# Shaping a nanobody against a bacterial tautomerase-like protein

An arginine sits at the end of a run of three basic residues, in a loop just past a helix. That loop and helix form the core of the binding site on the target, a bacterial 4-oxalocrotonate tautomerase-like domain-containing protein. None of these binders has been made or tested; structures and binding effects alike are predictions.

Target: MPYINIRLGDALSNAQKDQLYQKTTLFMNTIMGKRREVTVVHIQESKSYQWATNGLTLTDEDPVGVFVDIKVTERTNTPEEKAEMISQTVKMLEDVVGTIQEACYVIIDDIPANSWGYNGKTQSARASSTL

Starting nanobody: EVQLVESGGGLVQPGGSLTLSCAASGFIFERNPMAWYRQAPGKKRELVAGIADNGLTIYMDSVKGRFTISRDNAKNSVYLQMNSLRAEDTAVYYCATVRKVGDFDKKVWGQGTLVTVSS

Predicted complex (target, then binder):
């Protein structure tokens, strides 16, 4: 159900990536109430100089540029759950990656149930199923 | 039927310790993450700690270093060791998991166990 994309202006070790995959999945489960079996995490690494803050490209000496995009079905999470997820995502990134840019955006994008899905079915079709 | 039964709550003085237990049944426990939540009077229910099926743990900042979550898959149980308790830790503590119900995800709770930290 959720799709999470983590973009960073740094190269990560396999151990760091594994920690991000596992912790993101656990936070989505415990905070956002999403089962892990269909939680997808994708990490995109890039060069520091492909990122800019204040109009200035980052160097390898600067805090790491980070952007996180979280897709969930609309009306399945409360504002409080979203706020906690945003906060914990940044703390997780600091713990695993080290110093990150203060201008680190975490977006939780509420997708209408008829506009996305997994395994070839919309979330609205899944919501219509009798239990 | 999924059932989560918390126990081990009680009255304790500040600085004291308690161990909470949660007995789980009705699902494949060893394949599911577990969590502890708490709800103080007049407050929203909040996450305290989580543990993955492989033993990876997460903690909220308010309890990091004082609380330890653990699991025993042979006993279908999850535990919360609470040390250095403070008055602000007073709450009803809930064990929780996420289950698939048809094609939906649903958070499932126990009945809770009361922890009171008072001198």
């Amino acid at each position: 159900m959720p799709y999470i994309n983590i973009r960073l202006g740094d190269a990560l070790s396999n151990a760091q990536k594994d920690q991000l995959y596992q912790k993101t999945t656990l936070f989505m489960n415990t905070i956002m109430g999403k089962r892990r079996e269909v939680t997808v995490v994708h990490i995109q690494e890039s060069k520091s100089y492909q990122w800019a803050t204040n109009g200035l490209t980052l160097t390898d000496e600067d805090p790491v540029g980070v952007f996180v995009d979280i897709k969930v079905t609309e009306r399945t999470n409360t504002p409080e759950e979203k706020a906690e997820m945003i906060s914990q995502t940044v703390k997780m990134l600091e713990d695993v990656v080290g110093t990150i840019q203060e201008a680190c955006y975490v977006i939780i994008d509420d997708i209408p149930a008829n506009s996305w899905g997994y395994n070839g079915k919309t979330q609205s079709a899944r919501a219509s199923s009798t239990l | 039927e999924v059932q989560l039964v918390e126990s081990g709550g009680g009255l304790v003085q500040p600085g004291g310790s308690l161990t909470l237990s949660c007995a789980a049944s009705g699902f494949i426990f060893e394949r599911n993450p577990m969590a502890w939540y708490r709800q103080a009077p007049g407050k929203k229910r909040e996450l305290v700690a989580g543990i993955a099926d492989n033993g990876l743990t997460i903690y909220m900042d308010s309890v990091k270093g004082r609380f330890t979550i653990s699991r025993d898959n042979a006993k279908n149980s999850v535990y919360l060791q609470m040390n250095s308790l403070r008055a602000e830790d007073t709450a009803v503590y809930y064990c929780a998991t996420v289950r698939k119900v048809g094609d939906f995800d649903k958070k499932v709770w126990g009945q809770g166990t009361l922890v009171t930290v008072s001198s």

Numbering runs sequentially along each chain. Each round mutates the baseline, the best binder so far.

## CDR1 and the basic loop

Round 1. Binder R31 grazes target E37, while P33 rests against target L26, N29 and R36. Does R31K+P33D strengthen predicted binding?

Result: Yes, and it becomes the baseline. K31 remains peripheral, while D33 keeps the proline's contacts and adds a salt bridge to target R36. That charge pair is the likelier cause, though neither mutation is tried alone.

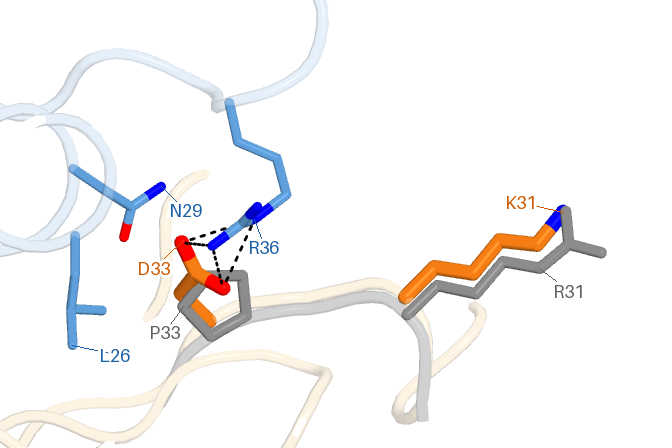
P33D and R31K with target L26, N29 and R36; old side chains are gray, new ones orange and target residues blue. Only one of the repeated predictions is pictured each time, with dashes for its possible hydrogen bonds; the text goes by what most predictions agree on, which may be fewer bonds.

## The binder loops and the target helices

Round 2. Binder L56 lies against target Q22 and K23. Binder D103 forms salt bridges with target K121 and R126 and a hydrogen bond with S129. Does L56F+D103G bring stronger modelled binding?

Result: Yes, and both mutations carry forward. F56 also reaches target Q19, while G103 gives up those polar links. Broader coverage of the helix by the ring may explain the gain.

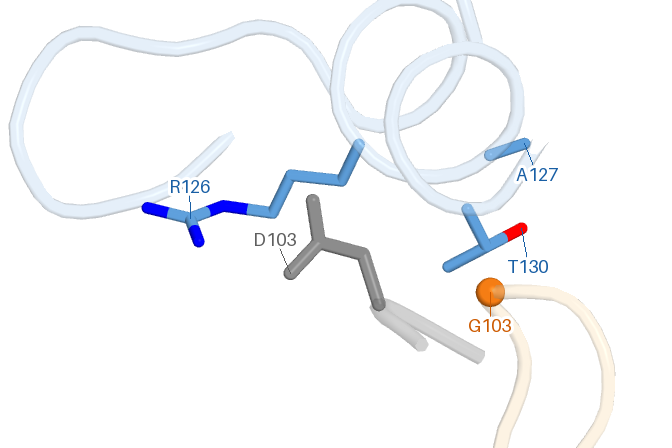
D103G near target R126, A127 and T130, with the old binder laid onto the new pose.

Round 3. Binder M34 hardly meets target T30, and A52 sits against target L26. How does M34H+A52Q stack up against the baseline?

Result: Far behind in predicted binding, with no reliable placement on the target. Glutamine may crowd the helix, or histidine may disturb the nanobody's core.

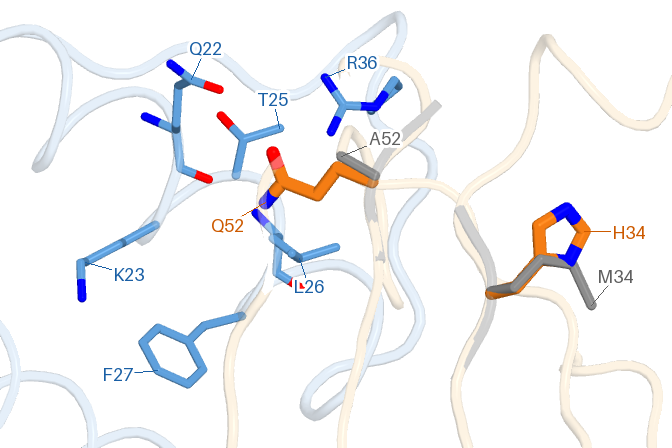
A52Q and M34H laid onto the earlier design's pose, near target Q22, L26 and R36.

Round 4. Binder D53 forms a salt bridge with target R36, and F56 covers target Q19, Q22 and K23. Is D53Y+F56Y a weaker or stronger partner?

Result: Apparently neither, by prediction, so the baseline stays. Y53 touches R36 without the charge pairing, and Y56 loses Q19, suggesting that neither interaction is essential.

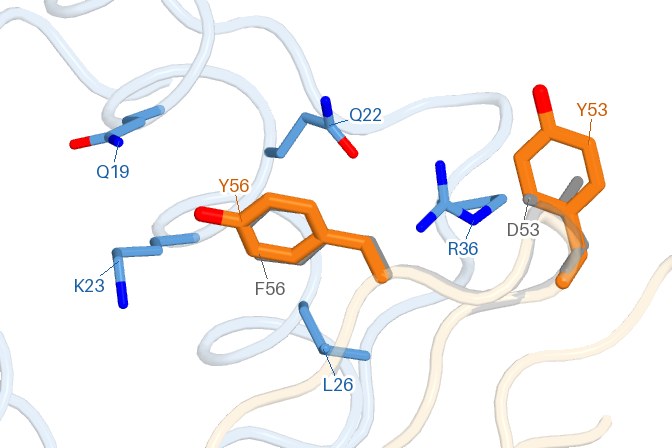
F56Y and D53Y with target Q19, Q22, K23 and R36.

Round 5. Binder D53 pairs with target R36, I58 meets target L26 and F27, and K100 lies against the similarly charged target R35. Up, down or flat: where does D53K+I58V+K100H take computed binding?

Result: Flat, and nothing is kept. K53 loses the salt bridge, V58 adds target K23, and H100 stays against R35 with less charge conflict. Gains and losses may cancel.

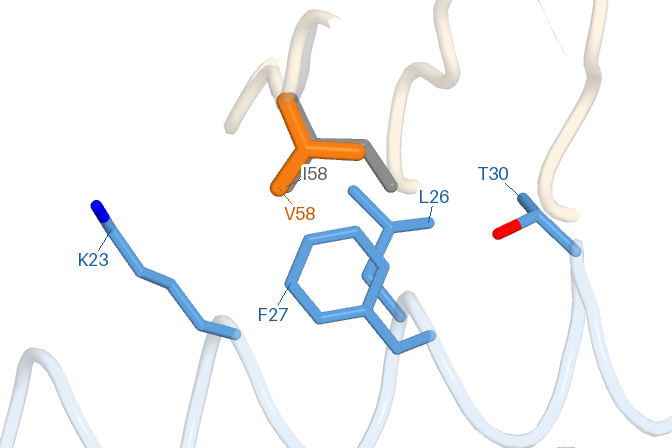
I58V with target K23, L26, F27 and T30.

Round 6. Binder I51 skims target L26, F56 spans target Q19, Q22 and K23, and I58 contacts target L26 and F27. Would I51M+F56R+I58M count as affinity maturation?

Result: No, predicted affinity erodes sharply. M51 stays marginal and M58 adds target T30 and I31, but R56 retains only Q22. Replacing a ring with a positive charge near K23 is a plausible cost.

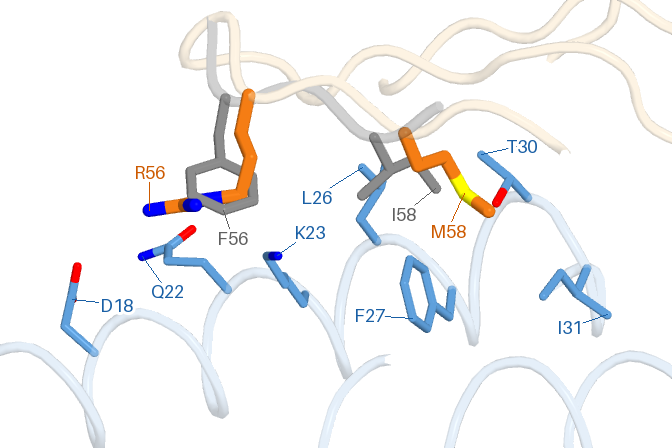
I58M and F56R with target Q22, K23, L26, F27, T30 and I31.

Round 7. Binder D33 touches target L26 and N29 and pairs with R36, while A35 sits against target T30. Does D33S+A35Y strengthen binding?

Result: No, predicted binding is far weaker, and no dependable bound structure emerges. Serine cannot supply the salt bridge, and tyrosine may not fit where alanine does.

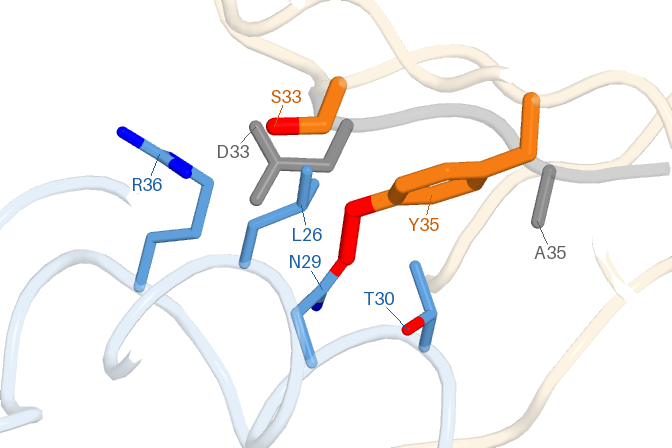
D33S and A35Y with target L26, N29, T30 and R36.

Round 8. Binder D53 still pairs with target R36, and F56 lies along target Q19, Q22 and K23. Does D53R+F56N bring stronger binding than the baseline's?

Result: No, modelled binding weakens. R53 touches R36 without a salt bridge, and N56 only brushes target Q22 and L26. Since lysine at 53 appears tolerated in round 5, the lost ring is the likelier cause.

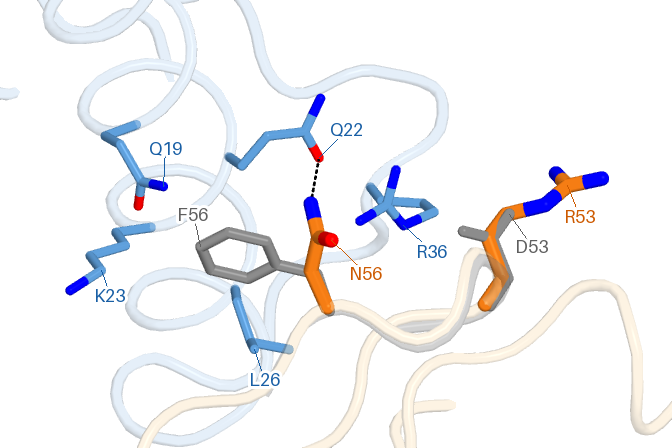
F56N and D53R with target Q19, Q22, K23, L26 and R36.

## CDR3, the basic loop and their neighbours

Round 9. Binder N54 hydrogen-bonds to target Q22. Binder D105 touches target K34 and holds R35 by a salt bridge and a backbone hydrogen bond. How does N54Y+D105R compare with the baseline?

Result: Far behind it, by prediction. Y54 keeps the Q22 bond and reaches target R36, which loses packing against binder D33 and D53. R105 replaces both links to R35 with like-charge contact, probably a major penalty.

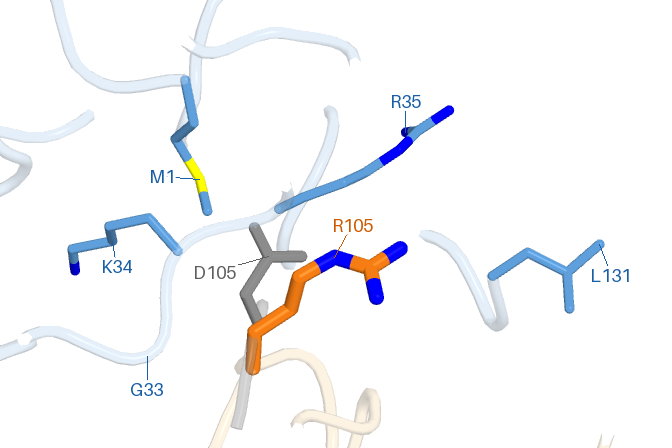
D105R with target G33, K34 and R35.

Round 10. Binder D53 pairs with target R36, while G103 scarcely reaches target R126, A127 and T130. Is D53P+G103D a weaker or stronger partner?

Result: Neither, the prediction suggests, and the baseline stands. P53 rests on R36, and D103 regains its links to target R126 and S129. Binder K107 loses target I31 and G33, which may offset those gains.

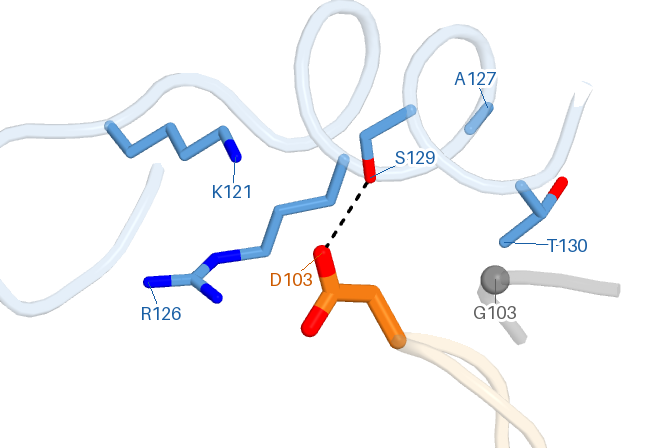
G103D with target K121, R126 and S129.

Round 11. Binder G103 makes little contact, whereas K107 touches target G33, bonds to the I31 backbone and pairs with E81. Does G103I+K107E send expected binding up, down or leave it flat?

Result: Down. I103 settles against target R126, A127 and T130, but E107 loses the lysine's contacts and faces acidic E81. That reversal probably outweighs the added packing.

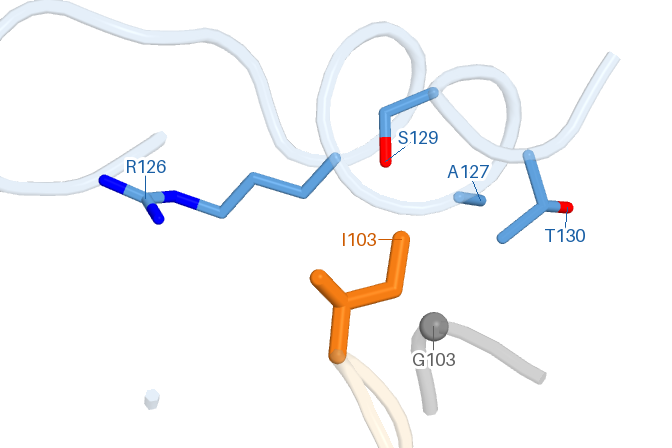
G103I with target R126, A127 and T130.

Round 12. Binder I51 grazes target L26, and V98 nestles among target N29, G33, K34 and R35. Would I51T+V98T mature affinity?

Result: No, computed affinity falls steeply. T51 remains marginal, and T98 keeps only G33. A polar hydroxyl may suit this snug spot poorly, though T51 could also unsettle the binder's fold.

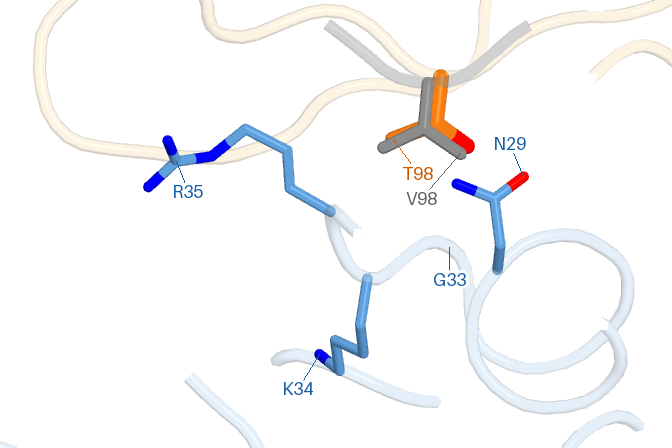
V98T with target N29, G33, K34 and R35.

Round 13. Binder N32 has no lasting target contact, D53 pairs with target R36, and K107 engages target I31, G33 and E81. Does N32S+D53P+K107R strengthen predicted binding?

Result: Yes, and all three enter the baseline. S32 stays clear of the target, and P53 rests on R36. R107 trades the lysine's contacts for a hydrogen bond to the target N29 backbone, and binder D33 also bonds to N29. D53P and that D33 bond both appear in round 10 without a net gain, hinting at a role for R107, but no variant isolates it.

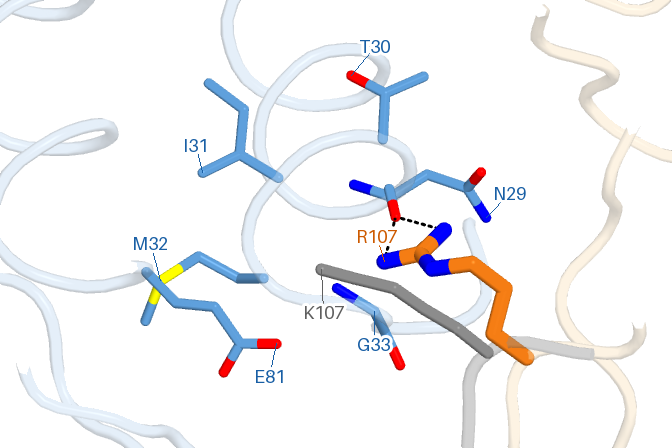
K107R with target N29, I31, G33 and E81.

Round 14. Binder T57 skims target L26, K100 lies near positive target R35 and R126, and D105 grips the side chain and backbone of R35. Does T57W+K100D+D105T bring stronger binding?

Result: No, predicted binding weakens. W57 stays peripheral, D100 gains a salt bridge to R35, and T105 shifts to target M1 and the G33 backbone. An acid at 100 seemingly cannot replace the one at 105.

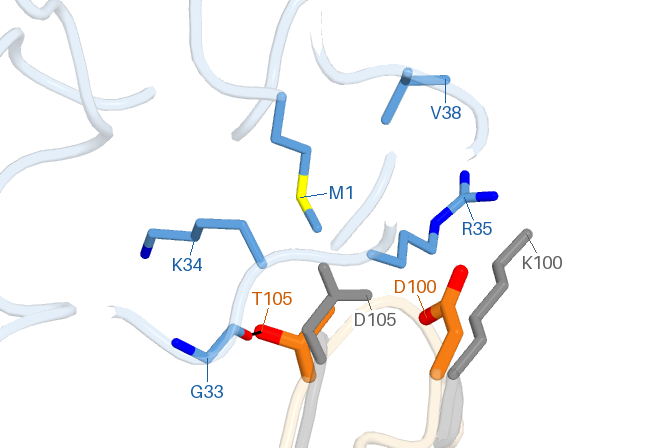
D105T and K100D with target M1, G33 and R35.

Round 15. Binder K100 leans on target R35, and F104 on target A127. How does K100L+F104R stack up against the baseline?

Result: Roughly level in modelled binding, so it is not adopted. L100 keeps the R35 contact without repulsion, while R104 finds no steady partner. The two effects may balance.

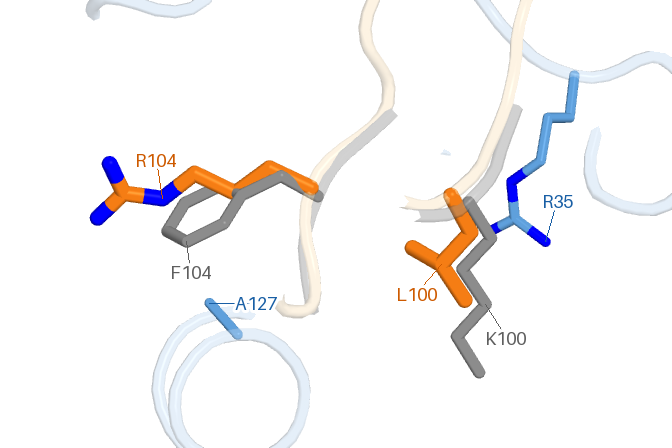
K100L and F104R with target R35 and A127.

## The whole interface

The best design comes from round 13 and carries R31K+N32S+P33D+D53P+L56F+D103G+K107R. It is predicted to bind far better than the start, with a confidently modelled interface.

Final nanobody: EVQLVESGGGLVQPGGSLTLSCAASGFIFEKSDMAWYRQAPGKKRELVAGIAPNGFTIYMDSVKGRFTISRDNAKNSVYLQMNSLRAEDTAVYYCATVRKVGGFDKRVWGQGTLVTVSS

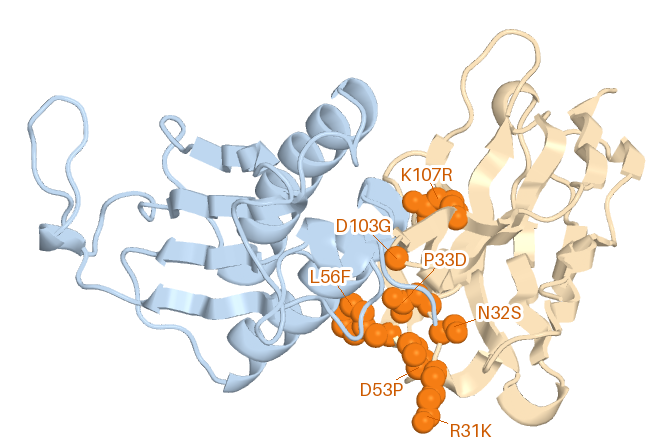
The final complex, with the target pale blue, the binder pale orange and side chains that differ from the start as orange spheres.

What does this target want from a binder? The predictions favor acids at binder positions 33 and 105, facing target R36 and R35, with valine at 98 against the same loop. Along the target helix from Q19 to T30, they favor an aromatic ring at binder 56, a branched hydrophobic residue at 58, and small side chains at 35 and 52. Binder 107 appears to suit a long, positive hydrogen-bond donor, while 53, 100 and 103 are more permissive.

The predictions argue against bulk at binder 35 or 52, losing the ring at 56, a polar residue at 98, and charge reversal at 105 or 107. Because every mutation is tried alongside others, each of these preferences remains an inference.